Designing a minibinder against a DUF3348 protein

A glutamate sits among methionine, phenylalanine and leucine side chains in the largely helical site on this target, a DUF3348 domain-containing protein from Pseudomonadota. All structures and binding outcomes here are computed, not measured.

Target: MYLPRNFSSSRLVRLLSDLASVDVEASRQDFAERLGLWLDVFDGITLHAAHQSIKTVDEEKPSDRLLARTFALEEEFHRVRTALVKAITASSASPASGTETDAGYAPYHQRYLDQQRHMALRIDALRAHVRQAIAKVSPQLGQLATFDAVMEQMFGGREQKLLSTVPVLLERRFGHLRKTRQLGLDAAQQQDALASWRQPGGWLDVFGKEVQEVLLAELEVRLQPVVGLIEAFSNEVKTYQ

Starting binder, 67 residues: FFSRYIEFYLDYLIELVYIQAIIPIADDGDDGGDDDDDEDEKVEELVEAEIFQLVEEIVSIMDLVLS

Structure prediction before any mutation:
Amino acid sequence: MYLPRNFSSSRLVRLLSDLASVDVEASRQDFAERLGLWLDVFDGITLHAAHQSIKTVDEEKPSDRLLARTFALEEEFHRVRTALVKAITASSASPASGTETDAGYAPYHQRYLDQQRHMALRIDALRAHVRQAIAKVSPQLGQLATFDAVMEQMFGGREQKLLSTVPVLLERRFGHLRKTRQLGLDAAQQQDALASWRQPGGWLDVFGKEVQEVLLAELEVRLQPVVGLIEAFSNEVKTYQ
Amino acid sequence: FFSRYIEFYLDYLIELVYIQAIIPIADDGDDGGDDDDDEDEKVEELVEAEIFQLVEEIVSIMDLVLS
Repeated sequence: MYLPRNFSSSRLVRLLSDLASVDVEASRQDFAERLGLWLDVFDGITLHAAHQSIKTVDEEKPSDRLLARTFALEEEFHRVRTALVKAITASSASPASGTETDAGYAPYHQRYLDQQRHMALRIDALRAHVRQAIAKVSPQLGQLATFDAVMEQMFGGREQKLLSTVPVLLERRFGHLRKTRQLGLDAAQQQDALASWRQPGGWLDVFGKEVQEVLLAELEVRLQPVVGLIEAFSNEVKTYQ
Repeated sequence: FFSRYIEFYLDYLIELVYIQAIIPIADDGDDGGDDDDDEDEKVEELVEAEIFQLVEEIVSIMDLVLS
């Protein structure tokens, strides 16, 4: 089993809360528990749809073909995730060559935006491929694929706007760290200190690692809709066995 | 299987809304002498209202797709 569940999503909120010196994780967990009481509404609607669909289910019988398709989708998911992890790790090793000698945030900001764009493109393509693969299996999975496509259309812009706050939080963290390190130093002292700030353990080195960890956590959040599609398909395949 | 998909999607949306909420809480940590907890409660109320609105939108989309 290679698909992550809710673990990475909690990590992003926790990391950002720590970086911003606020505590929203407990409130999020409490709300998520209360919202769980509303899952019966969705189960009731889903059960109604399943009853309407039961009589038209006999689409594909060979369970070996369905299990192979499940495995292929999970393997493709893993390949895309691994490629994105590698891209994130490589980008953090060299944030904007040379121009960060003044300890500015702009190079980190640009790399964050580039990685967000890269993630969105690859994950959108993966999501569309998963929709196409599962829609061929049955009319009910065709309905799920249609539902996901509508969700993407209706929520995509709002989701992108919400995720645009992540680099804003990192910028505030950077500004705070720089302000406390520059306090009491003249321009010559700041130039001399810049090399030590970039050494392992210096605050620029630590911040660069924080950016990488946040990007990795955001990747896991961005993968959640695709995980939901694959998990729903996997459960349907197991039911037919 | 719709409920399984919706569980993952709701977790995703809840994460996004709470990430956005960090900014108002952290925006001026030194809120000039008005340090009461009422602003945090108002932010939490707005976050929860936004999430319930998203749930209603999801139900409407489900009704549309399944109708």

That glutamate is the target's E159. The binder lays two helices across the site, and each mutant is made from the baseline, the best design so far.

Q: If built, would Y18→F/E44→D bind better than the baseline?

A: Probably not; it is predicted to fall short. In the first helix, binder F18 keeps target S27 and R28 and adds V13, V24 and F31. In the second, the shorter D44 still hydrogen-bonds to target S27 but stops packing against it. Either edit could be responsible.

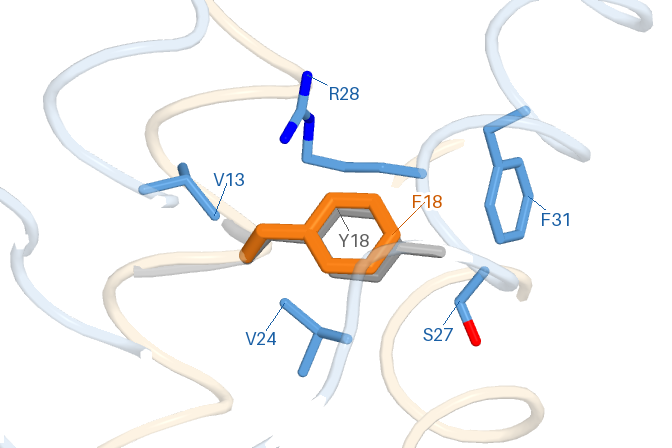
Y18→F, with the old side chain gray, the new one orange, and target residues including S27, R28 and F31 blue. Each close-up shows one of several predicted models, with close polar atoms joined by dashes; the discussion ignores those that don't recur across predictions.

Q: What happens to binding with S3→H?

A: It is predicted to improve, and the edit is carried forward. Near the start of the first helix, histidine keeps serine's hydrogen bond to target D43 and also rests against that residue. The ring's added surface may explain the gain.

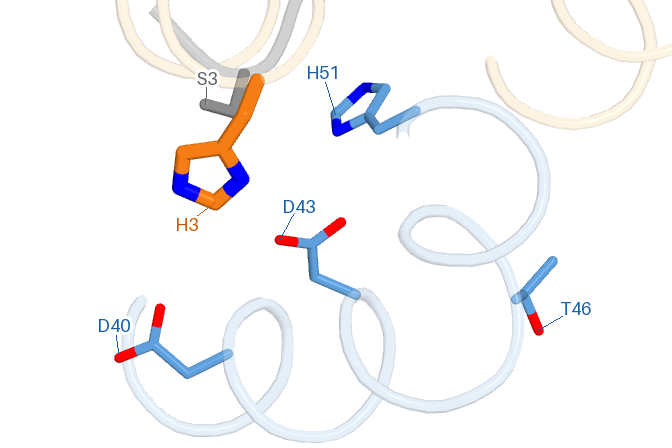
S3→H beside target D40, D43 and T46.

Q: Is A26→G/E48→Q a tighter or looser binder than the baseline?

A: Looser, by prediction. Binder Q48, in the second helix, still touches target F31, but the neutral amide gives up the salt bridge to R34, a plausible cost. Late in the first helix, G26 gains a backbone hydrogen bond to target R172, though glycine may also destabilize the helix.

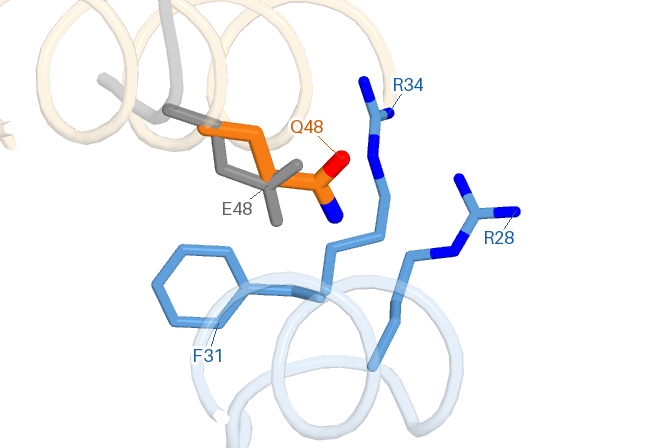
E48→Q with target R28, F31 and R34.

Q: Would F1→Y/L16→R beat the baseline?

A: Probably not; predicted binding is far worse. In the baseline, the binder's terminal F1 lies against target residues including L141, L144 and A232, while its L16 meets target E159, L162 and L163. The mutant cannot be placed reliably, so its contacts are unknown. Crowding arginine against leucines is one possible cause.

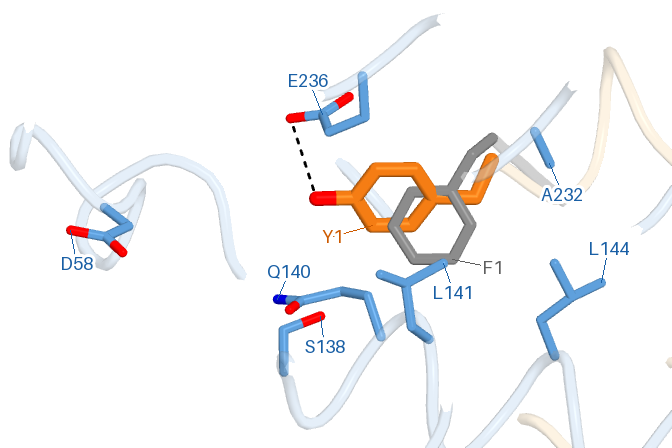
F1→Y near target L141, L144 and A232.

Q: How does binding respond to F1→S/R4→I?

A: Modelled binding improves, and both edits join the baseline. Binder S1 trades aromatic packing for a backbone-to-backbone hydrogen bond with target A232. Binder I4 replaces a salt bridge to target E231 with packing on E231, A232 and N235. The binder's tip may sit more snugly, but neither edit can take sole credit.

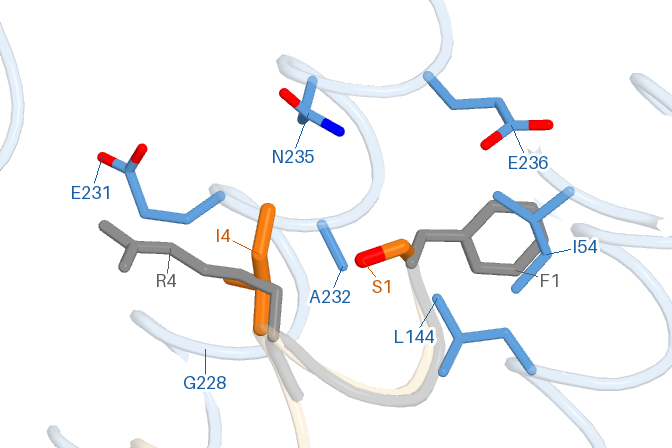
F1→S/R4→I with target E231, A232 and N235.

Q: Does D36→E/I61→K tighten or loosen binding?

A: It is predicted to loosen it. Binder loop position 36 has no lasting target contact either way. In the second helix, I61 lies against target F147, V150, M154 and F155; lysine picks up M151 but loses both aromatic rings. A charge probably suits this oily patch poorly.

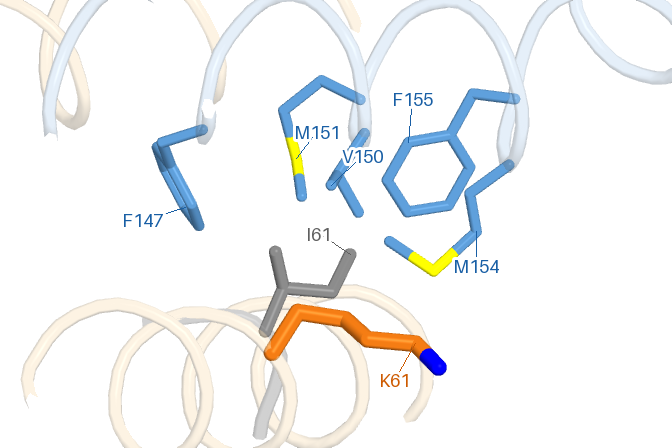
I61→K among target F147, V150, M154 and F155.

Q: If made, would Y12→W outdo the baseline?

A: Probably not; it is expected to fall far short. Midway along the first helix, tryptophan retains tyrosine's hydrogen bond to target E159 and its packing on V221, Q224 and P225, and adds F155. However, binder Y9 loses its hydrogen bond to E159, and binder L13 loses contact with it. The larger ring seems to unsettle its neighbours.

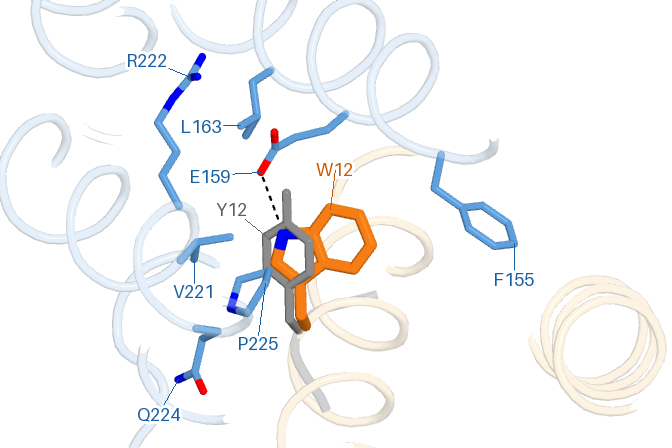
Y12→W with target F155, E159 and P225.

Q: What does Y12→N/V59→A do to binding?

A: Predicted binding weakens. Binder N12 reaches only target Q224, losing E159, V221 and P225, while A59 in the second helix merely grazes target F42, where valine had no stable contact. Asparagine is probably too short, which, alongside the tryptophan result, suggests a space sized for tyrosine.

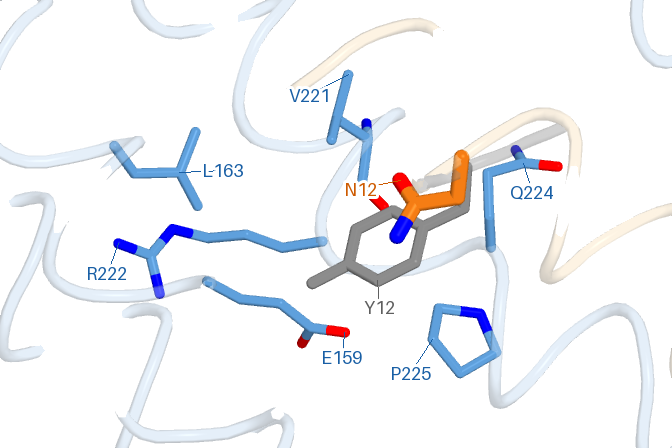
Y12→N with target E159, V221 and Q224.

Q: Relative to the baseline, is F8→Y tighter or looser?

A: Neither; predicted affinity is about the same, so F8 stays. Both rings reach from the first helix to target V227, G228 and E231. Tyrosine also touches Q224, with no evident benefit.

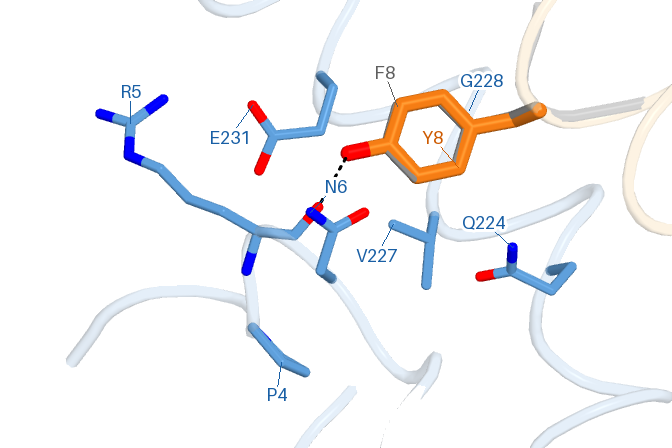
F8→Y beside target Q224, V227, G228 and E231.

Q: Would L66→F bind better than the baseline?

A: Probably not; they are predicted to be about even, and L66 stays. At the end of the second helix, either side chain rests on target Q143, and the ring finds no new partner.

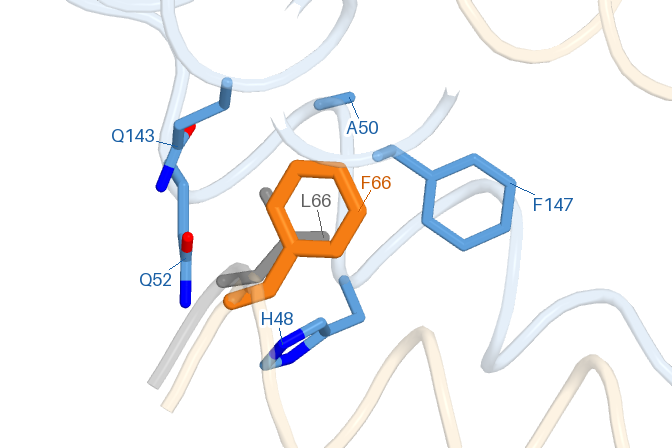
L66→F near target Q143 and F147.

Q: What happens with Y12→W/I23→Y?

A: Computed binding becomes much weaker. Binder Y23, late in the first helix, keeps target T165, V168 and L169 and adds a hydrogen bond to R172. Yet binder Y9 and L13 lose the same links to target E159 as with W12 alone, making tryptophan the likely cause.

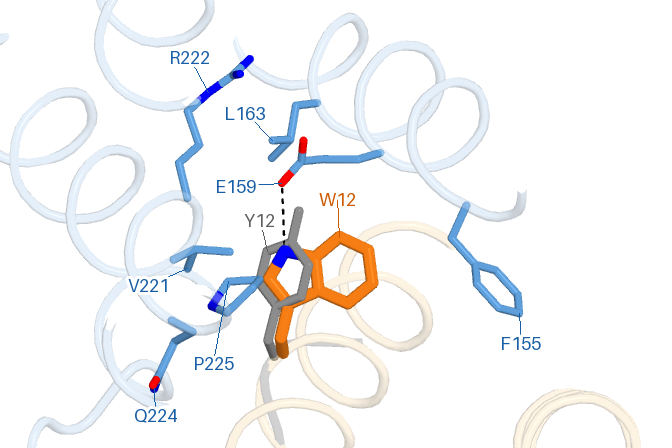
Y12→W in the double mutant, with target F155, E159 and Q224.

Q: Is F8→H/L10→T tighter or looser than the baseline?

A: Looser, in the model. Binder H8 stays on target V227 and G228 and hydrogen-bonds to Q224 and E231, but no longer packs against E231. Nearby, binder T10 meets target L35, whereas leucine only brushed L39. The new polar bonds may not repay the lost hydrophobic surface, or threonine may weaken the helix.

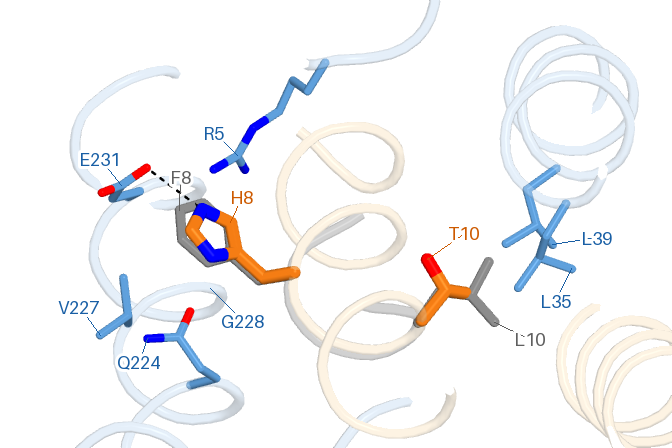
F8→H/L10→T with target L35, Q224 and E231.

Q: If built, would Y18→M/I58→L beat the baseline?

A: Probably not; it is predicted to be far weaker. Binder M18 keeps target R28 but exchanges S27 and F31 for V13 and V24. In the second helix, L58 holds target M151 and loses F155. The links from binder Y9 and L13 to target E159 also suffer, so these changes of shape may shift the wider interface.

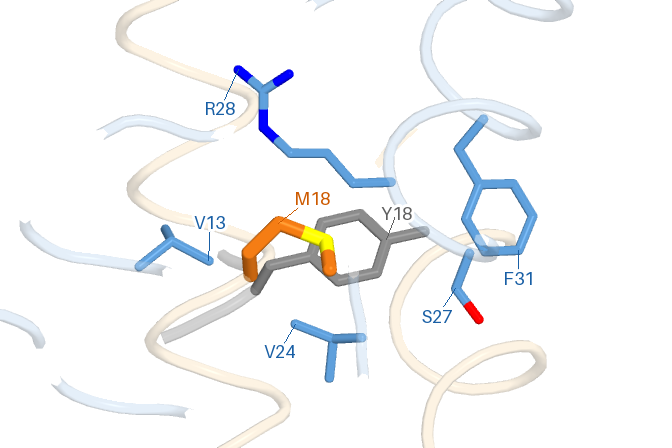
Y18→M among target V13, V24, R28 and F31.

Q: How does Y9→F/Q20→L affect binding?

A: It is expected to weaken. Lacking a hydroxyl, binder F9 cannot hydrogen-bond to target E159, though it keeps M151 and P225 and adds F155. Further along the first helix, position 20 touches target L162 either way. The missing bond is the likelier cause, but the pair leaves this unproven.

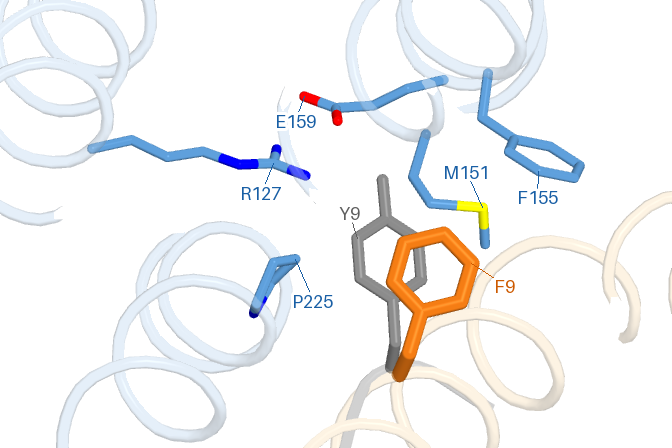
Y9→F with target M151, F155, E159 and P225.

Q: Does D11→T make a tighter or looser binder?

A: Neither; modelled affinity roughly matches the baseline, which is kept. Binder D11, in the first helix, has no consistent partner, and threonine's new contact with target F7 appears to add little.

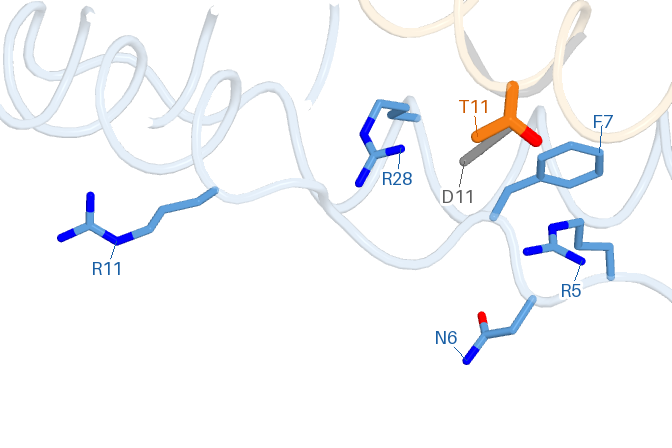
D11→T near target F7, R11 and R28.

The best design overall carries F1→S/S3→H/R4→I and is predicted to bind better than the start: SFHIYIEFYLDYLIELVYIQAIIPIADDGDDGGDDDDDEDEKVEELVEAEIFQLVEEIVSIMDLVLS

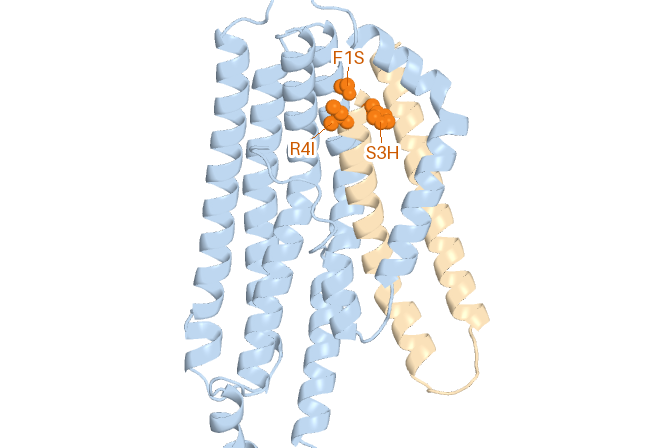
The final complex, with the target pale blue, the binder pale orange and the side chains changed from the start as orange spheres.

The predictions favor tyrosines at binder positions 9 and 12, both hydrogen-bonded to target E159, with binder L13 and L16 packed alongside. They favor phenylalanine or tyrosine at position 8, over target V227 and G228. At the tip, they prefer small S1 together with hydrophobic I4 near target A232, plus histidine at 3, although its contact with target D43 does not persist in the final model.

Paired edits suggest, less firmly, keeping binder Y18 against target R28, an acid at 48 opposite target R34, and isoleucines at 58 and 61 on the hydrophobic patch around target F155. The predictions argue against tryptophan at 12 and, tentatively, against a short side chain there or a positive charge at 16 or 61. Extra contacts are not expected to pay when they disturb the arrangement around target E159.